# Fitting a nanobody to the strands of a phage tail protein

How do you grip a surface where greasy side chains alternate with polar groups and exposed backbone? Covering the grease pays, but burying a polar group without a partner costs. That is the problem posed by this patch of strands and loops on a phage tail protein from a Bacteroidales bacterium.

Our target: MDGTRVFQYQLTIKYGTKLIKGLKTTGLKIKPNYEEILLKEQEGDPEEELIDYDTEMSIAGDTWERAASEAATHEDFETLREAASSGVSVAFVYGRMSSGEKIVSGNAKLQDWSEDAGSEKKAGSWSGSMKAVKGTVVFGTYSG

Our starting nanobody: EVQLVESGGGLVQAGGSLRLSCVASGIIIKTAAMAWYRQPPGNERDWVATIYREKAKYADSVKGRFTVSRDNAKNTLYLQMNSLEPEDTATYYCWDQFRMIWGQGTLVTVSS

This is the structural model for those sequences.
Amino acid sequence: MDGTRVFQYQLTIKYGTKLIKGLKTTGLKIKPNYEEILLKEQEGDPEEELIDYDTEMSIAGDTWERAASEAATHEDFETLREAASSGVSVAFVYGRMSSGEKIVSGNAKLQDWSEDAGSEKKAGSWSGSMKAVKGTVVFGTYSG
Amino acid sequence: EVQLVESGGGLVQAGGSLRLSCVASGIIIKTAAMAWYRQPPGNERDWVATIYREKAKYADSVKGRFTVSRDNAKNTLYLQMNSLEPEDTATYYCWDQFRMIWGQGTLVTVSS
Repeated sequence: MDGTRVFQYQLTIKYGTKLIKGLKTTGLKIKPNYEEILLKEQEGDPEEELIDYDTEMSIAGDTWERAASEAATHEDFETLREAASSGVSVAFVYGRMSSGEKIVSGNAKLQDWSEDAGSEKKAGSWSGSMKAVKGTVVFGTYSG
Repeated sequence: EVQLVESGGGLVQAGGSLRLSCVASGIIIKTAAMAWYRQPPGNERDWVATIYREKAKYADSVKGRFTVSRDNAKNTLYLQMNSLEPEDTATYYCWDQFRMIWGQGTLVTVSS
């Protein structure tokens, strides 16, 4: 066996310094941005230059409230709802939270917030998008 | 305990230059992702510059005027600010991005 499968629950996100209560899924999208460059000596095929990356994280979960003992370590969905309406950016770290593992970090604004009310047999749910502030993203190594 | 202590702020006239320092203790900045942010009066903190390993990035508003650097032997992060404008007036903060630790800030006032 040549490697270890990474399961979805091992890839998570810190919202600020905290985890997110009720978080079920995360996704990461990285879109490189290129610009065509026409050198004044060059005719025909333009060259492309990588300018930056658009980095976005999708998050979704259930409307679970944190326990009082979790106040220092977890945010609840109501805090995220408020952040999504304010446009305030927050620091984040995405990845496996084990020493030596690769991570993505930066600042992001939470947007595209959506909530569905639950029912007697179905918990409520939420989803949102964390769009990274251009230039703040660092691909690094988690140190603990 | 990790601490970041900024210094070098002050009053400077437009067009002038200033160099900010951030002395780190409890971490080794050589391997850290370090950044500068600034908070104009009455506004949110805005990203200014980040340095990780040998790569630096800058906000568009400061590109070409500001340079982030570090002295690993002194465990100190620097921000060289040139061609200062009144819009650069802010409290400048040192930031350890992976550990999410702020310094106390140093005030820069650029007068016309």

Every structure and binding outcome here is computed, not measured. Numbering runs sequentially along each chain. Substitutions are always in the binder, and each variant is built on the best design so far, the baseline.

## R53E, F98W and M100L

We begin with R53 in CDR2, which grazes target T141. In CDR3, F98 rests on target I103, S105, V138 and G140, while M100 covers target G16, T17 and A91 through V93. The variant is predicted to bind about as well as the baseline, which stays. W98 hydrogen-bonds to target S105, but L100 gives up target A91 and F92, and E53 finds no steady partner. Gains and losses may cancel.

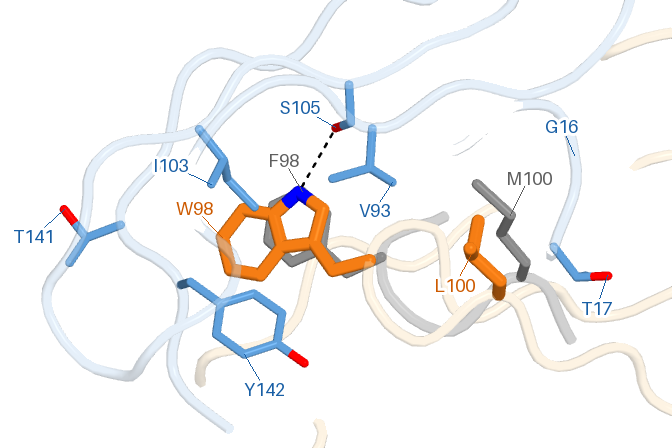
F98W and M100L near target V93, I103 and S105, with old side chains gray, new ones orange and target residues blue. Only one of the repeated predictions is pictured each time, with dashes for its possible hydrogen bonds; only those that persist from model to model count as bonds in the text.

## A32K and K57G

A32 in CDR1 has no steady contact, while K57 in CDR2 leans on target G135. These substitutions make predicted binding far weaker. No reliable pose emerges, so contacts cannot tell us why.

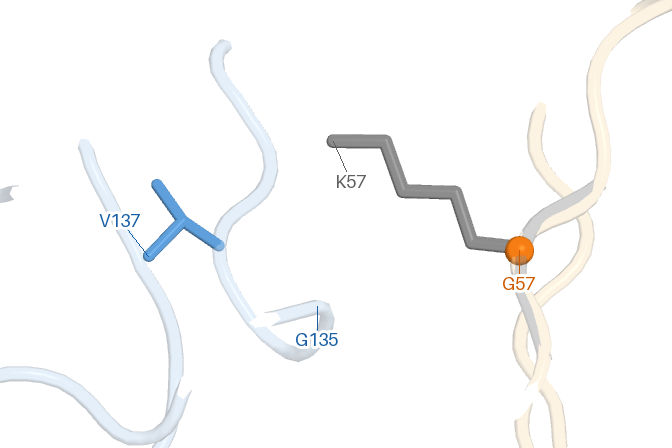
K57G, overlaid on the baseline pose, near target G135 and V137.

## K57V and M100N

Now K57, against target G135, becomes valine, and M100, on the patch around target A91, becomes asparagine. In the model, this variant performs better and becomes the baseline. The pose shifts: V57 keeps target G135, N100 meets target V93 and Y142, and framework Y37 gains target A91. The new seating may matter more than either side chain.

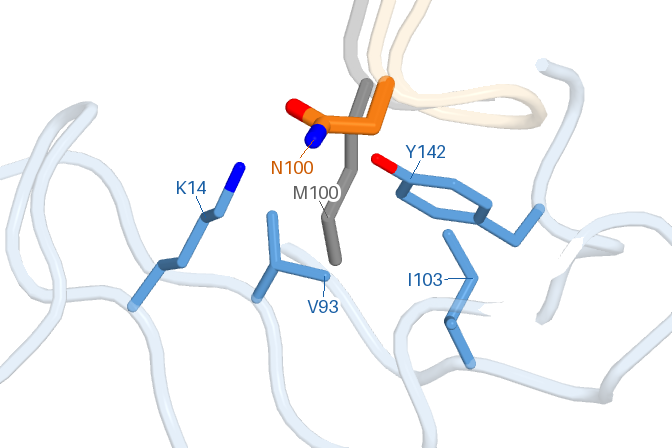
M100N near target V93 and Y142, with the old binder overlaid on the new pose.

## K55H, V57Q and R99D

K55 in CDR2 brushes target I51, V57 touches target G135, and R99 pairs its backbone with that of target S143. With all three replaced, predicted binding is greatly diminished. The placement is uncertain; reversing the charge at 99 is one possible cause.

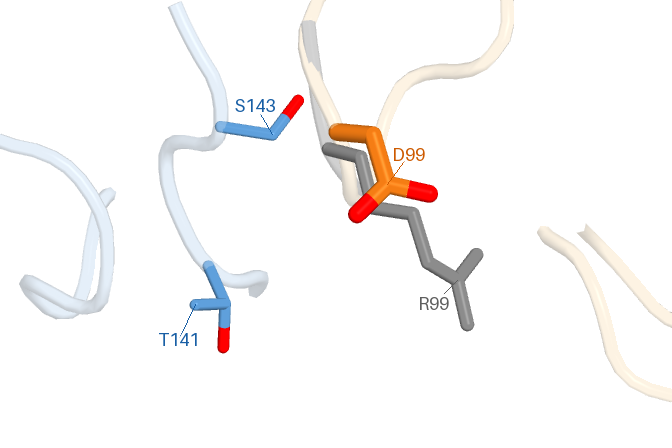
R99D beside target T141 and S143.

## Q97S and F98L

Q97 hydrogen-bonds to target S105 and T136. F98 lies along target V138 through G140 and bonds, backbone to backbone, with target T141. We try serine and leucine, and modelled binding drops sharply. S97 keeps target S105, but the bonds to target T136 and T141 disappear, as does the one from R99 to target S143. Serine may be too short to bridge the site.

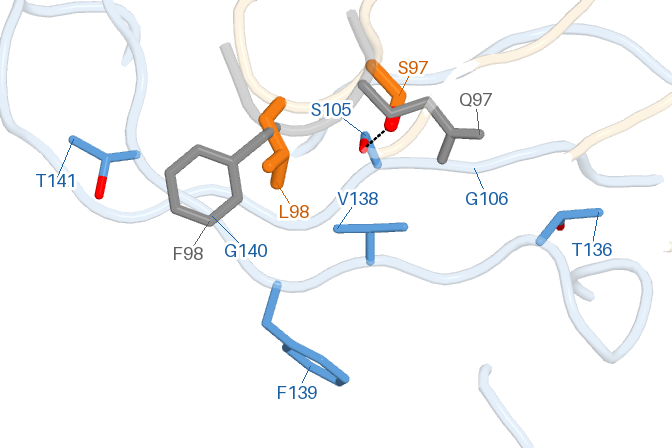
Q97S and F98L among target S105, T136, V138 and T141.

## F98L and R99G

Here Q97 stays, while F98 and R99, whose backbones hold target T141 and S143, change. For predicted binding, the pair is about neutral, and we keep the baseline. L98 touches target I103, V138 and G140, and both new residues bond to target S143 through their backbones. Leucine is tolerable here, which points toward Q97S as the previous variant's trouble.

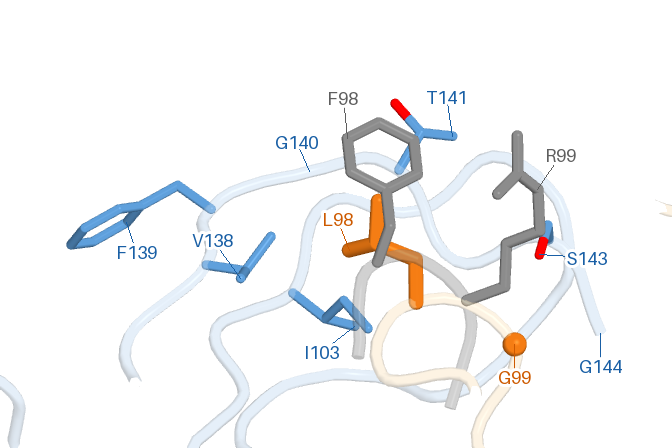
F98L and R99G near target I103, V138 and S143.

## W95S and N100L

W95 in CDR3 covers target A91, V93 and S105; N100 touches target V93 and Y142. Versus the baseline, this variant is predicted to be the weaker binder. The pose shifts, S95 makes no lasting contact, and L100 meets target K14, T17, A91 and V93 but misses Y142. Perhaps leucine cannot make up for the missing ring.

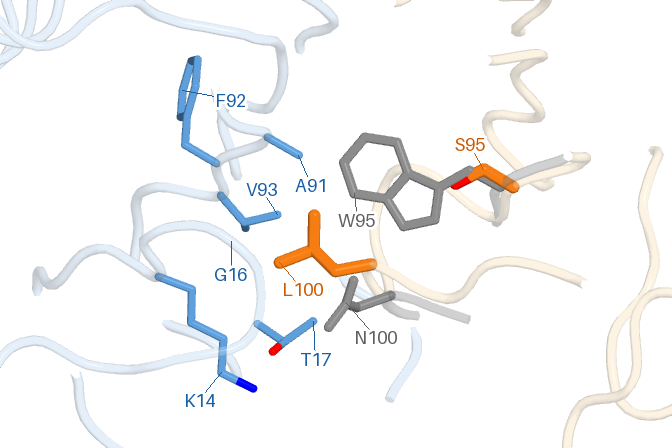
W95S and N100L near target T17, A91 and V93, with the old binder overlaid on the new pose.

## A33M, K55V and I101S

A33 in CDR1 sits against target V138, K55 skims target I51, and I101 touches target S143. Replacing them makes computed binding much weaker, with no dependable pose. Methionine may crowd a space that suits alanine, though the other substitutions could contribute.

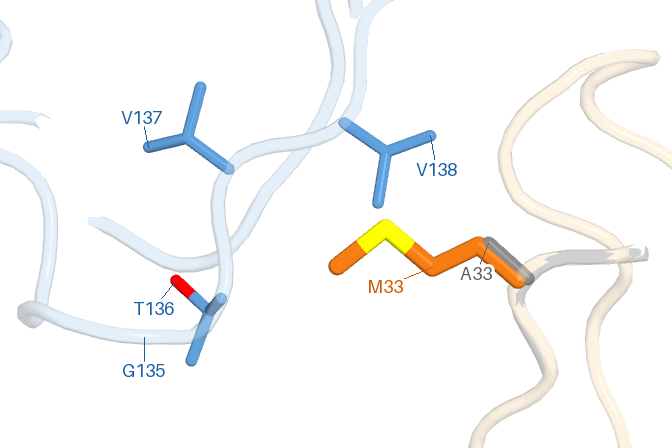
A33M, overlaid on the baseline pose, near target G135 through V138.

## K55R, W95S and N100Y

We return to W95 and N100, which share target V93, and to K55, lightly touching target I51. This variant outperforms the baseline in the model, and all three substitutions carry forward. Neither R55 nor S95 holds a contact. Y100, however, spreads over target A91, F92, V93, S105 and Y142 and hydrogen-bonds to the backbone of target G16. Framework W47 gains a backbone bond with target S89.

Notice that W95S has now appeared in both a loss and a gain. Plausibly, tyrosine takes over the surface that tryptophan vacates more fully than leucine does.

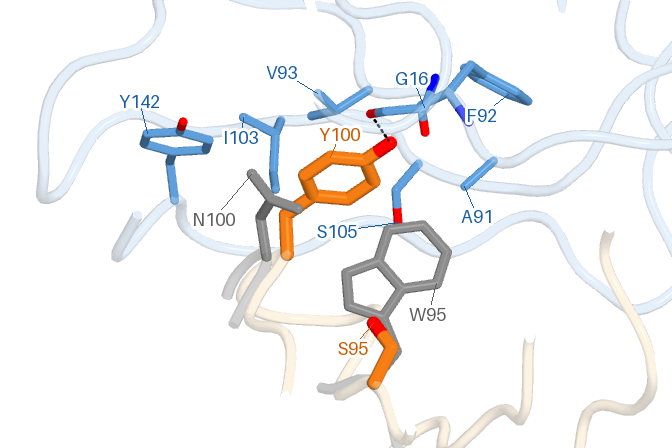
W95S and N100Y by target G16, A91, V93 and Y142.

## V57I and F98I

V57 now only grazes target V133 through G135, and F98 bonds to the backbone of target T141. With two isoleucines, predicted binding is diminished. I57 rests on target G135 and I98 keeps the bond, while framework D46 loses target V88. These small changes offer no clear explanation.

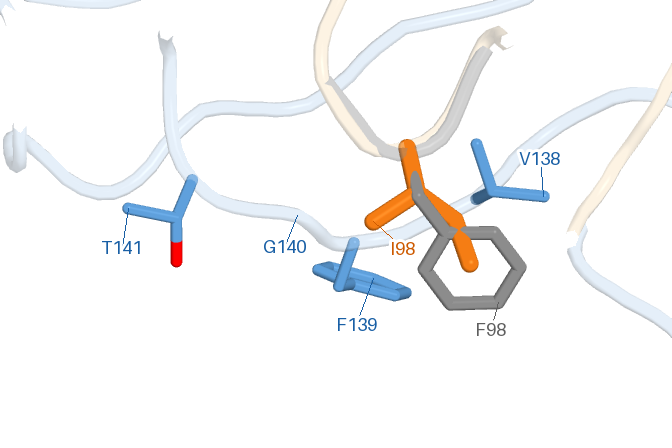
F98I alongside target V138 through T141.

## Q97E and Y100W

The backbone of Q97 holds target S105, and Y100 covers the patch around target V93. We try glutamate and tryptophan, and modelled binding falls steeply. Without a trustworthy pose, we can only suspect a buried charge or an oversized ring.

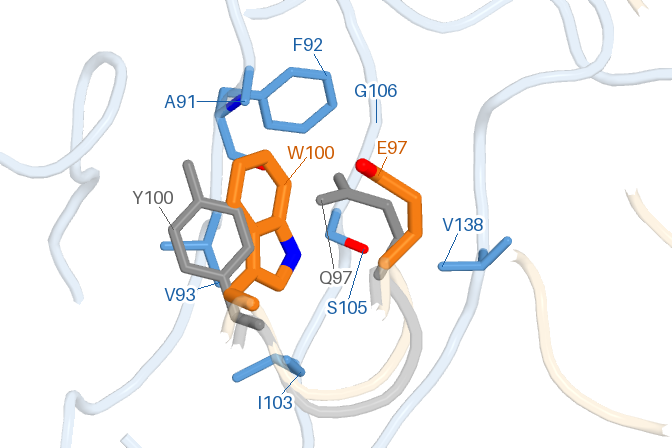
Q97E and Y100W, overlaid on the baseline pose, near target V93, S105 and V138.

## F98D, R99L and I101L

F98 pairs with the backbone of target T141, while R99 and I101 touch target S143. For predicted binding, this trio is strongly detrimental. No convincing complex forms in the model; aspartate may be costly beside the nonpolar target V138.

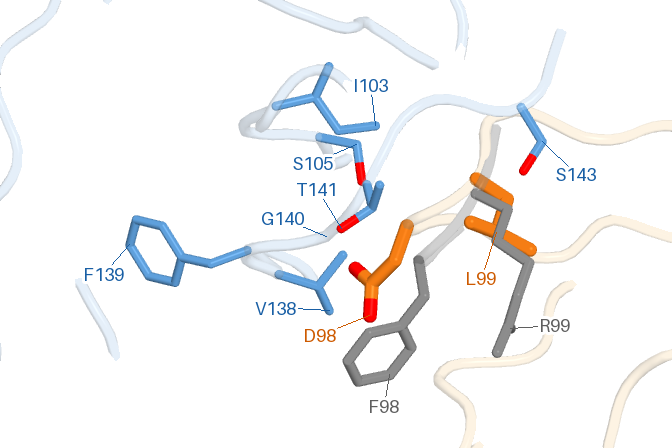
F98D and R99L, overlaid on the baseline pose, near target V138, T141 and S143.

## R99L and Y100M

R99 holds target S143, and Y100 spans from target G16 to Y142. This variant is expected to be a far weaker binder than the baseline. Its position is unresolved. Losing the ring may hurt, but R99L, shared with the previous variant, is also a suspect.

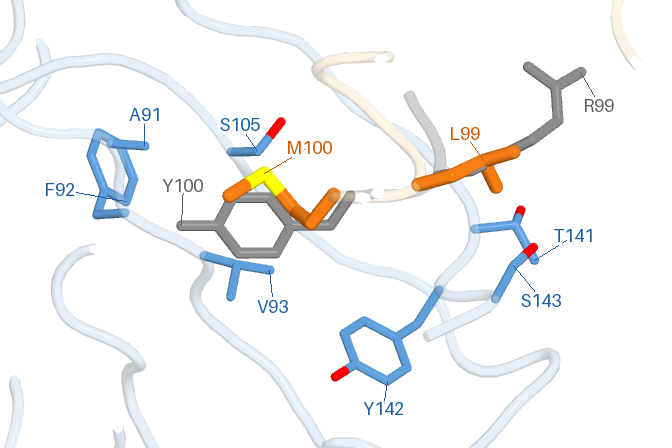
R99L and Y100M, overlaid on the baseline pose, near target V93, Y142 and S143.

## F98H and Y100F

F98, bonded to target T141, becomes histidine, and Y100, bonded to target G16, sheds its hydroxyl. Together they make predicted binding stronger, giving a new baseline. H98 keeps its backbone bond and adds target V138. F100 loses its hydrogen bond yet still covers target A91, F92, V93 and Y142, and Q97 gains a bond to target N107. The ring at 100 seems to matter more than the hydroxyl, though neither substitution can take sole credit.

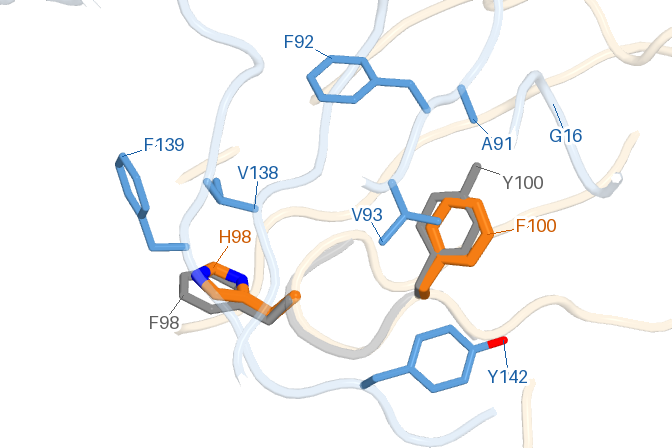
F98H and Y100F among target G16, V93, V138 and Y142.

## Q97Y and F100L

Q97 now bonds to target S105, N107 and T136, and F100 lies on the patch around target V93. We try tyrosine and leucine, and computed binding plunges, leaving no credible pose. Tyrosine probably fits the polar network poorly, and leucine offers less surface.

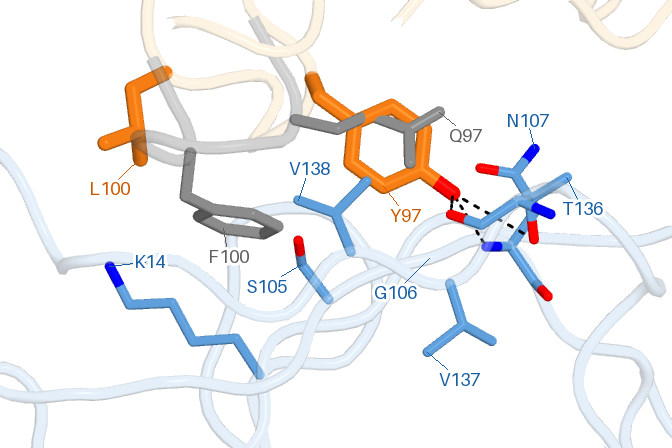
Q97Y and F100L near target K14, S105, N107 and T136.

## What this target wants

The best design is the F98H and Y100F variant, predicted to bind far better than the start, with a confidently modelled interface. Overall it carries K55R, K57V, W95S, F98H and M100F.

Its sequence: EVQLVESGGGLVQAGGSLRLSCVASGIIIKTAAMAWYRQPPGNERDWVATIYRERAVYADSVKGRFTVSRDNAKNTLYLQMNSLEPEDTATYYCSDQHRFIWGQGTLVTVSS

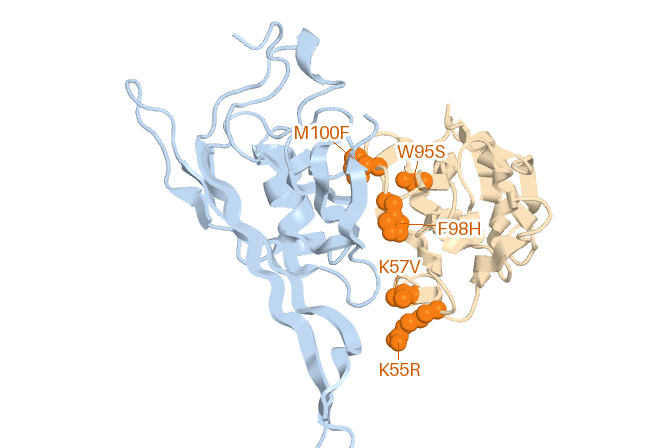
The final complex, target pale blue and binder pale orange, with side chains that differ from the start as orange spheres.

The predictions favor an interface carried by binder positions 97 through 100, though no substitution is tested alone. They favor glutamine at 97 for the polar groups of target S105, N107 and T136. At 100 they favor phenylalanine or tyrosine on target A91, F92, V93 and Y142, with a small serine at 95. Positions 98 and 99 supply backbone bonds to target T141 and S143, with histidine and arginine in the best design. Around them, binder A33, Y37, W47 and V57 extend the contact.

The combinations to avoid, by these predictions, are those that replace Q97, put aspartate at 98 or 99, put leucine at 99, enlarge A32 or A33, or trade the ring at 100 for tryptophan or an aliphatic chain.